Designing an antibody Fv against a cyanobacterial DUF4327 protein

Target, a DUF4327 family protein from unclassified Cyanobacteriota (possibly one domain of it): MSQQVAHPMEKFQRQVRSLVQSKLVKPTDSLWKIALLFGEEWSFWKRELEDFGFSMQDPISELLLVETWEEAE

Starting Fv: VH: EVQLVQSGAEVKKPGSSVKVSCKASGGTFSDSAISWVRQAPGQGLEWMGGYRLFTGVPNYAQKFQGRVTITADESTSTAYMELSSLRSEDTAVYYCARDIDDDESPFGFLTYFFAYWGQGTLVTVSS VL: DIQMTQSPSSLSASVGDRVTITCRASQSVLTFLNWYQQKPGKAPKLLIYDTDKLESGVPSRFSGSGSGTDFTLTISSLQPEDFATYYCQQSLFSRSTFGQGTKLEIK

Predicted complex (target, then binder):
Amino acid sequence: MSQQVAHPMEKFQRQVRSLVQSKLVKPTDSLWKIALLFGEEWSFWKRELEDFGFSMQDPISELLLVETWEEAE
Amino acid sequence: EVQLVQSGAEVKKPGSSVKVSCKASGGTFSDSAISWVRQAPGQGLEWMGGYRLFTGVPNYAQKFQGRVTITADESTSTAYMELSSLRSEDTAVYYCARDIDDDESPFGFLTYFFAYWGQGTLVTVSS
Amino acid sequence: DIQMTQSPSSLSASVGDRVTITCRASQSVLTFLNWYQQKPGKAPKLLIYDTDKLESGVPSRFSGSGSGTDFTLTISSLQPEDFATYYCQQSLFSRSTFGQGTKLEIK
Repeated sequence: MSQQVAHPMEKFQRQVRSLVQSKLVKPTDSLWKIALLFGEEWSFWKRELEDFGFSMQDPISELLLVETWEEAE
Repeated sequence: EVQLVQSGAEVKKPGSSVKVSCKASGGTFSDSAISWVRQAPGQGLEWMGGYRLFTGVPNYAQKFQGRVTITADESTSTAYMELSSLRSEDTAVYYCARDIDDDESPFGFLTYFFAYWGQGTLVTVSS
Repeated sequence: DIQMTQSPSSLSASVGDRVTITCRASQSVLTFLNWYQQKPGKAPKLLIYDTDKLESGVPSRFSGSGSGTDFTLTISSLQPEDFATYYCQQSLFSRSTFGQGTKLEIK
């Protein structure tokens, strides 16, 4: 049995993947499409995404392609 | 095993404020979201608001906006709910609740799943 | 805020009966709907999350279904320990609303 504490962005990515799998958003939609689902908390996730080099115009598929999330030093 | 232990019952006068604490143990506090839910005698459950520790963003039900403040202290693993301008209709049991953040909760950052509940704190508002 | 309406408000049934409780949202909540059981003097207990997912330790006689605005909790064969009040809860947009509750009594 392994117990891992996932990076917060890894958890976010998993939830966005679940939205795609449930067909609530499409992989070709821009990151803005998920903003409504996060409500008032979107400002936090928007900042995190921008810190990792994303633009809100980027498609959701680009987020889903990230294989590892680096910790900042 | 997550446990939530709340502060004791309180009797308050109209117009005053109450602050209820909720001390968490088990799990990782900084990864958690804490909500407050109340229940007036013989009535249903009413969500008051929630707070995600890692975002630092509170979300309040419209009915309580302006009267409720939800905060947390990571050093003591304790969340707080303060309700001001108390009225007799605020007499209720106040629960804290914590959602689960694991792989079986695919929308945990989007929603509140109240998997763990405190024992409840009775607040009585009477003159 | 999204309003949640449960039907019926109360219900009497016998052990062994199939029981169905419904919950309607004033607007779509997608699949973000949970069900809770509460017994007198106790905190609520999560039964079902995300419409149809059974919480750990909950008997398989409980099931959930629905999407959008219409959701159903079903108890396939009622047991004596199942009389309680049941609540639906939506949590779309990182906010939440409970239904008014359904009191299930044993005949």

The site is mostly helical. One stretch of the target supplies P8, K11, F12, R14, Q15, S18, L19 and S22, followed by L24 in a loop. Another runs from L36 to W45, with the acidic E41 among several hydrophobic residues. Numbering is sequential along each chain. Antibody residues are marked heavy or light, and unmarked residues belong to the target. All structures and outcomes here are computational predictions, and none has been measured experimentally.

At the start, heavy R52, heavy N59 and light S94 make polar contacts with E41, while heavy D31 and heavy D103 pair with K11 and R14. Heavy F54, F107, F109 and L110 and light F93 provide much of the nonpolar contact. Each variant is built on the current lead, initially this Fv, and compared with it.

The first variant combines heavy D102E in CDR-H3 with light T31F in CDR-L1, and it is expected to help. Neither original residue has a steady contact. Now the longer heavy E102 reaches K11, and the ring of light F31 rests against S22 and L24. Either addition could explain the gain, and both enter the current lead.

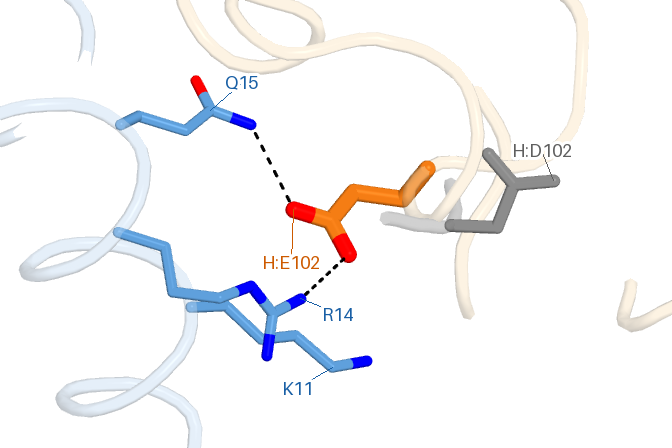
Heavy D102E near K11, R14 and Q15, with the old side chain gray, the new one orange and target residues blue. These views use one predicted model apiece and draw its polar contacts as dashes; only those that persist from model to model count as bonds in the text.

Heavy F114L, in CDR-H3, is expected to make little difference. Neither side chain engages the target consistently, which probably explains the tolerance. The current lead keeps phenylalanine.

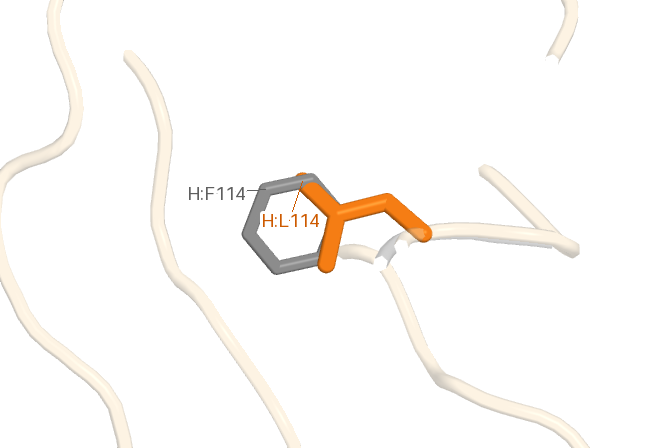
Heavy F114L, with no target residue close enough to draw.

Light F93T, in CDR-L3, is expected to hurt badly. The phenylalanine lies against L36 and L37, and with threonine the complex cannot be modeled reliably. A short, partly polar side chain presumably cannot cover these leucines as the ring does.

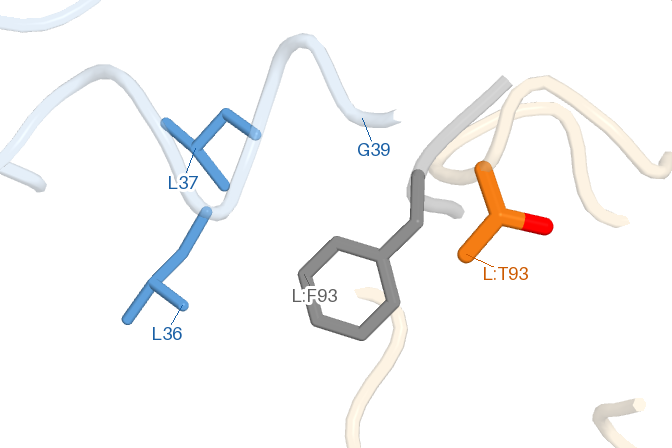
Light F93T beside L36, L37 and G39.

Pairing heavy T55F in CDR-H2 with heavy G108Q in CDR-H3 is expected to hurt. In the current lead, heavy T55 hydrogen bonds to E41 and touches F44 and W45, while the backbone of heavy G108 bonds to Q15. The variant's placement is uncertain. Losing the hydroxyl or crowding the glycine position could each be responsible.

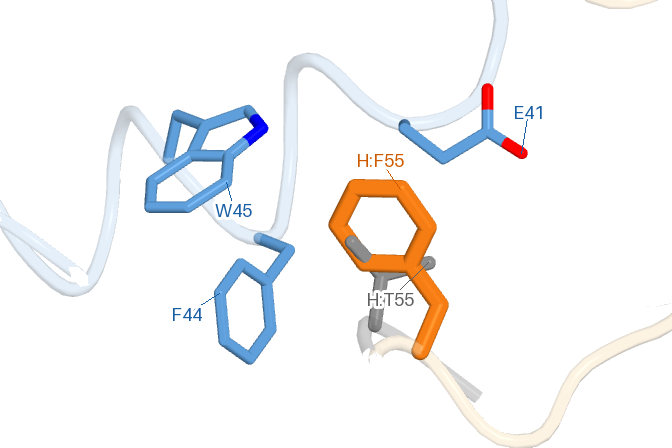
Heavy T55F with E41, F44 and W45.

Light F32K, in CDR-L1, is expected to hurt binding. The ring normally contacts L24, and no dependable arrangement emerges with lysine. A charged group is probably a poor partner for that leucine.

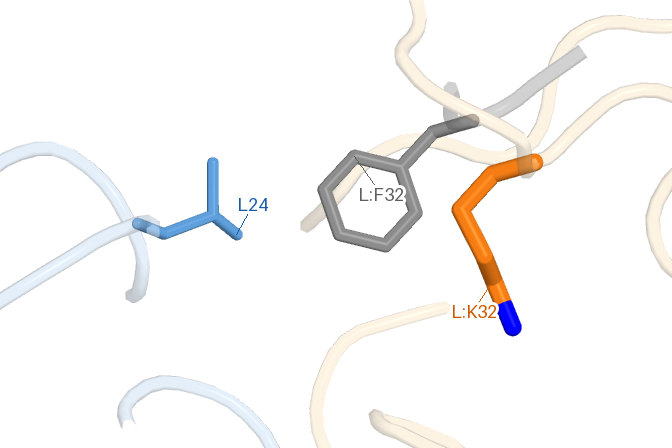
Light F32K next to L24.

Heavy F54R, in CDR-H2, is expected to hurt severely. The phenylalanine sits against P8, K11 and W45, whereas the arginine variant has no well-defined position on the target. Repulsion from the positive K11 is a plausible cause.

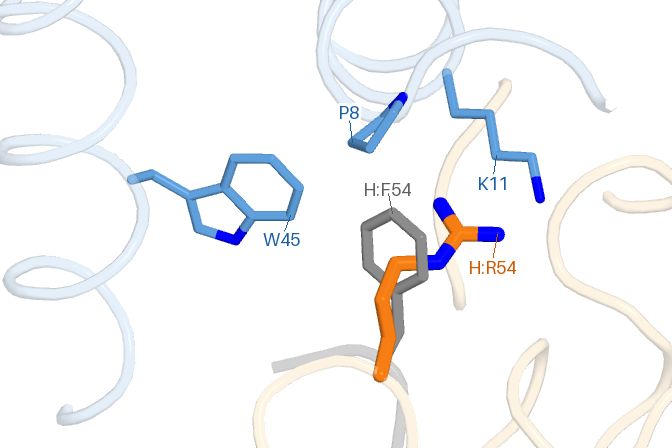
Heavy F54R laid onto the earlier design's pose, with P8, K11 and W45.

Heavy F54Q, at the same position, is expected to help. Glutamine keeps the contacts with P8 and W45 and gives up K11, while heavy T55 settles more closely against E41. The position evidently does not need a ring, which suggests that arginine's trouble is its charge or length. Glutamine joins the current lead.

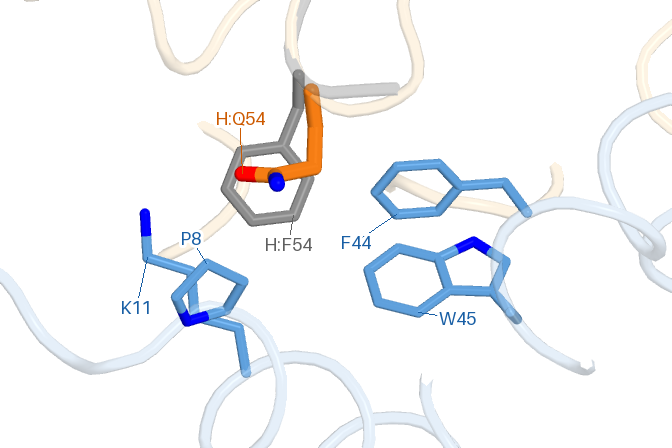
Heavy F54Q among P8, K11, F44 and W45.

Together, heavy F109V in CDR-H3 and light F31Y in CDR-L1 are expected to hurt greatly. Heavy F109 spans K11, F12, Q15 and W45 and bonds to Q15 through its backbone, while light F31 covers S22 and L24. The variant cannot be placed with confidence. Shrinking so central a ring is the likelier cause, but the added hydroxyl is not tested separately.

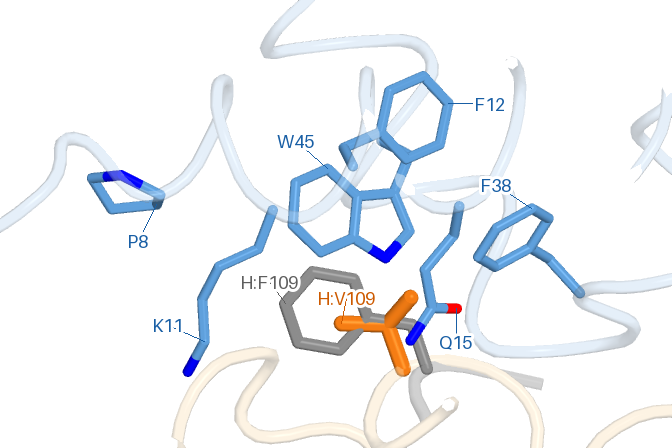
Heavy F109V with P8, K11, F12, Q15, F38 and W45.

Heavy V57I, in CDR-H2, is expected to help. Both side chains lean on E41, and light S94 gains a hydrogen bond to the backbone of F38. The extra carbon may improve the fit, although the contacts do not settle the reason. Isoleucine is carried forward.

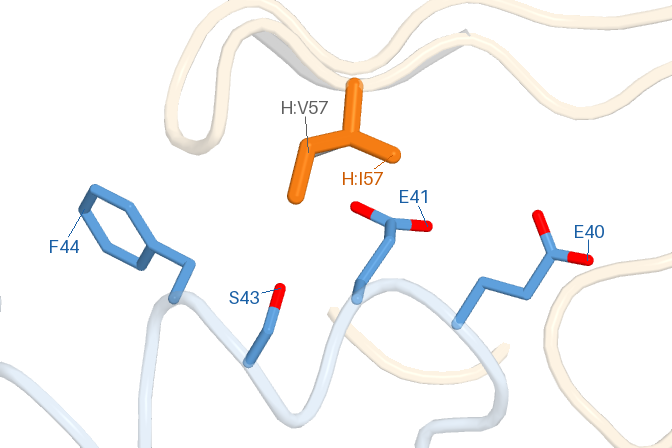
Heavy V57I near E40, E41, S43 and F44.

The CDR-H3 combination heavy S105H/L110F/F113L is expected to help. Where heavy S105 only grazes Q15, histidine makes a backbone hydrogen bond to it. Heavy F110 meets L19, L37 and F38 as leucine does, perhaps filling this hydrophobic patch more fully. Heavy position 113 has no steady contact either way, and light S94 loses its bond to F38. The credit cannot be divided, and all three mutations pass into the current lead.

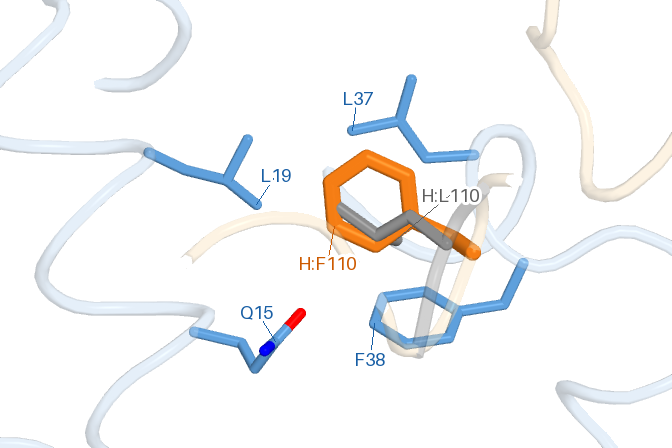
Heavy L110F against Q15, L19, L37 and F38.

For heavy D103G, in CDR-H3, binding is expected to stay about the same. The salt bridge to R14 gives way to a glancing contact. Exposed ion pairs often contribute little because water competes for both charges, and that may apply here. The aspartate stays.

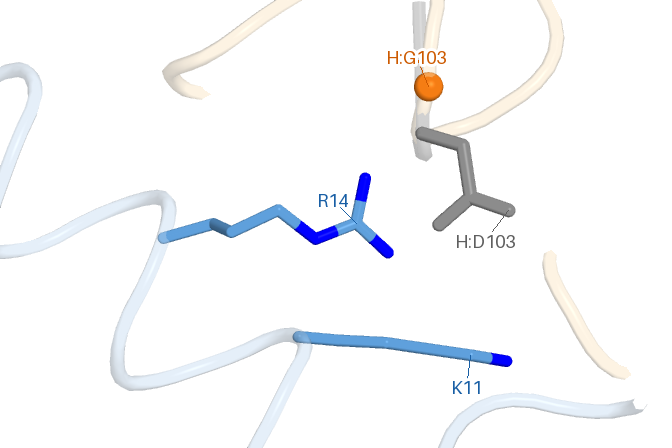
Heavy D103G near K11 and R14.

Heavy R52F/P106A with light F32Y, spanning CDR-H2, CDR-H3 and CDR-L1, is expected to hurt substantially. In the current lead, heavy R52 forms a salt bridge with E41, heavy P106 skims Q15 and S18, and light F32 contacts L24. Modeling gives no trustworthy complex for the variant. The lost charge is a natural suspect, though this variant cannot isolate it.

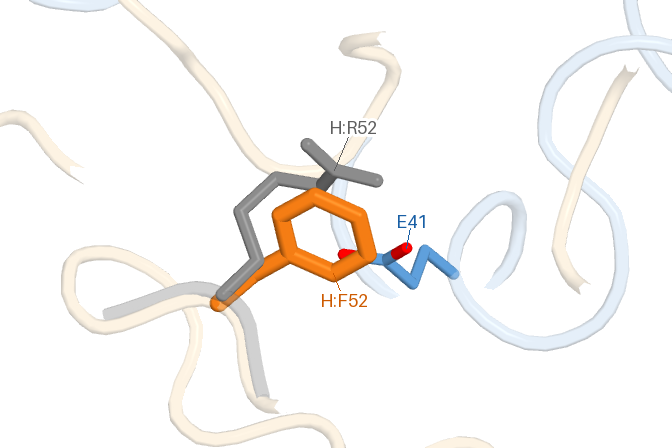
Heavy R52F laid onto the earlier design's pose, beside E41.

Heavy F107Y/F110Y in CDR-H3, combined with light F93N, is expected to hurt heavily. Heavy F107 covers S18 and L19, heavy F110 covers L19, L37 and F38, and light F93 now touches just L36. The variant's binding geometry is unresolved. Each mutation brings a polar group to a largely nonpolar surface, where burying it is probably costly.

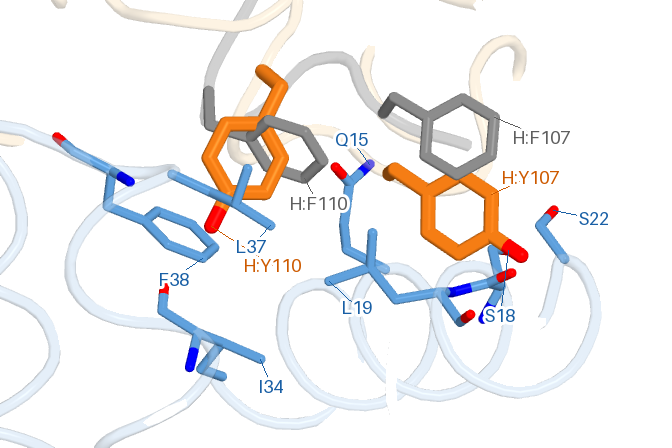
Heavy F110Y and F107Y laid onto the earlier design's pose, with Q15, S18, L19, S22, L37 and F38.

Heavy L53P, in CDR-H2, is expected neither to help nor to hurt appreciably. Neither residue holds a contact with the target, and the loop seems to accommodate proline. Leucine is retained.

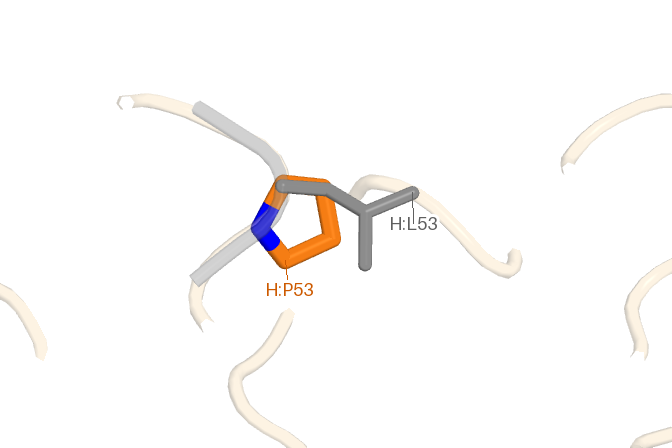
Heavy L53P, with no target residue within drawing range.

Heavy Q54G/F110W with light F93W is expected to hurt a great deal. Glycine removes the side chain that meets P8 and W45, and the tryptophans enlarge the rings that face L19, L37, F38 and L36. No reliable structure results. Overfilling is possible, but so is a penalty from the glycine.

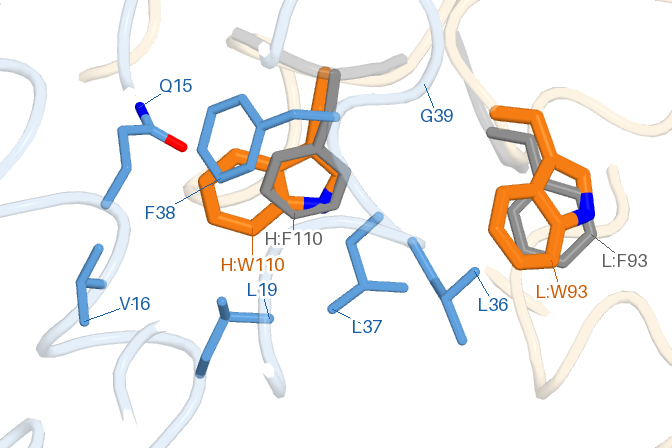
Heavy F110W and light F93W around Q15, L19, L36, L37 and F38.

When heavy P106V/F107N in CDR-H3 is joined by light F93V, the set is expected to hurt sharply. Heavy V106 remains marginal, brushing Q15, S18 and now S22. Heavy N107 gives up S18 and L19 and only grazes Q15, and light V93 loses L36. Heavy F110 trades L37 for F12, and both heavy T55 and light S94 lose their hydrogen bonds to E41. Removing the rings may loosen the interface well beyond the mutated sites.

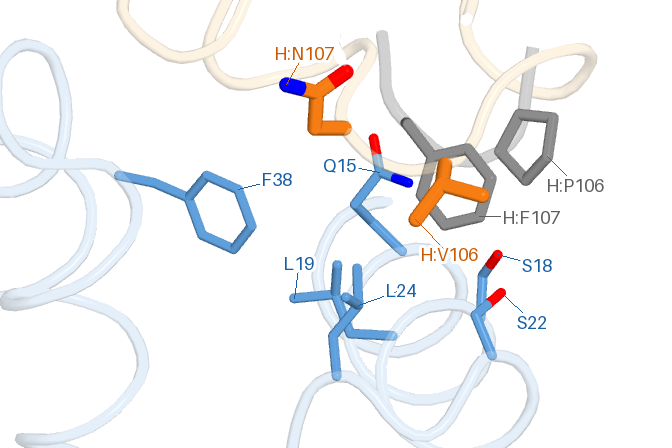
Heavy F107N and P106V near Q15, S18, L19 and S22.

Heavy R52W/F109I, in CDR-H2 and CDR-H3, is expected to hurt profoundly. It removes both the charge that pairs with E41 and the ring that spans K11, F12, Q15 and W45, and the complex becomes too uncertain to interpret. Either loss might suffice.

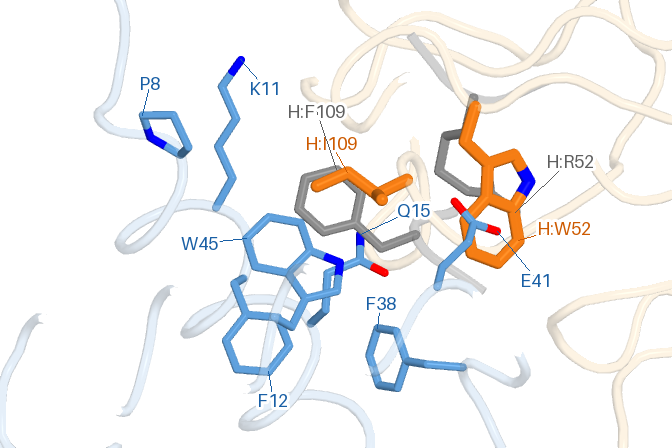
Heavy F109I and R52W laid onto the earlier design's pose, with K11, F12, Q15, E41 and W45.

Heavy R52F on its own is expected to hurt badly. The ring still touches E41 but cannot form the salt bridge. Heavy T55 and light S94 lose their bonds to E41, and heavy D103 separates from R14, while heavy F110 gains contact with Q15. The arginine appears to anchor a wider polar network, and its loss could account for both earlier combinations that replace it.

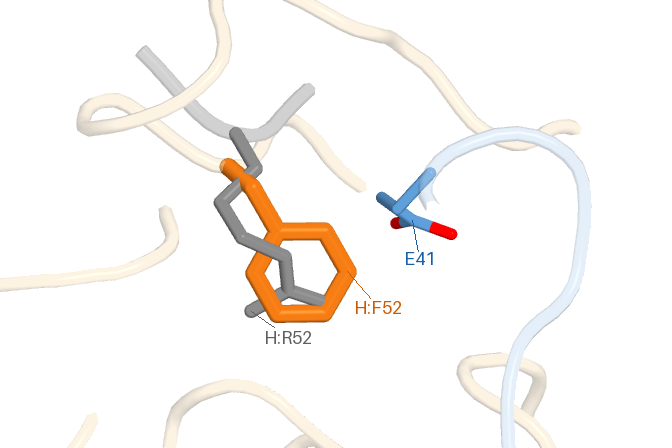
Heavy R52F facing E41.

The best design overall carries heavy F54Q/V57I/D102E/S105H/L110F/F113L and light T31F. It is predicted to bind far better than the start, with moderate confidence in the modeled interface. Light F31 still contacts S22 and L24, but the early contact between heavy E102 and K11 is no longer evident.

Final Fv: VH: EVQLVQSGAEVKKPGSSVKVSCKASGGTFSDSAISWVRQAPGQGLEWMGGYRLQTGIPNYAQKFQGRVTITADESTSTAYMELSSLRSEDTAVYYCARDIDEDEHPFGFFTYLFAYWGQGTLVTVSS VL: DIQMTQSPSSLSASVGDRVTITCRASQSVLFFLNWYQQKPGKAPKLLIYDTDKLESGVPSRFSGSGSGTDFTLTISSLQPEDFATYYCQQSLFSRSTFGQGTKLEIK

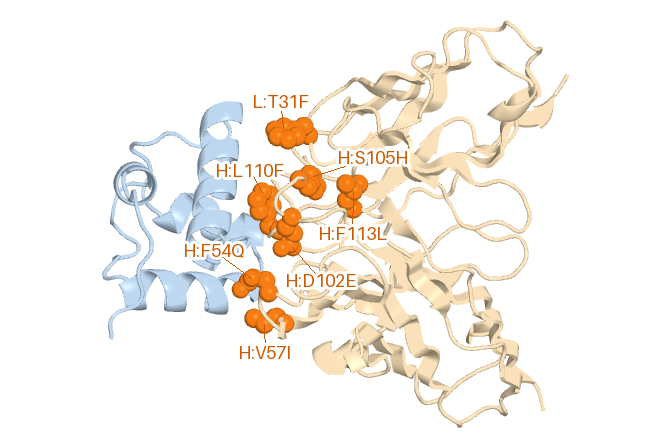
The whole final complex, with the target pale blue, the Fv pale orange and side chains that differ from the start as orange spheres.

For this target, the predictions favor a positive charge facing E41, supplied by heavy R52 and surrounded by hydrogen bonds from heavy T55, heavy N59 and light S94, with isoleucine alongside at heavy 57. They also favor phenylalanines over the hydrophobic surface: light F93 at L36, light F32 at L24, heavy F109 at F12 and W45, and heavy F107 and F110 around L19. Light F31 extends this cover, and the CDR-H3 backbone bonds to Q15. The evidence for light F93 and F32 includes single mutations, while that for the other rings rests on combinations.

Near P8, K11 and W45, the predictions prefer neutral glutamine at heavy 54 to phenylalanine and strongly disfavor arginine. Heavy 53, 103 and 114 tolerate the changes tried. What the predictions suggest avoiding is an aromatic in place of heavy R52, and small, polar or charged replacements for the rings that cover L19, L24, L36 and F12.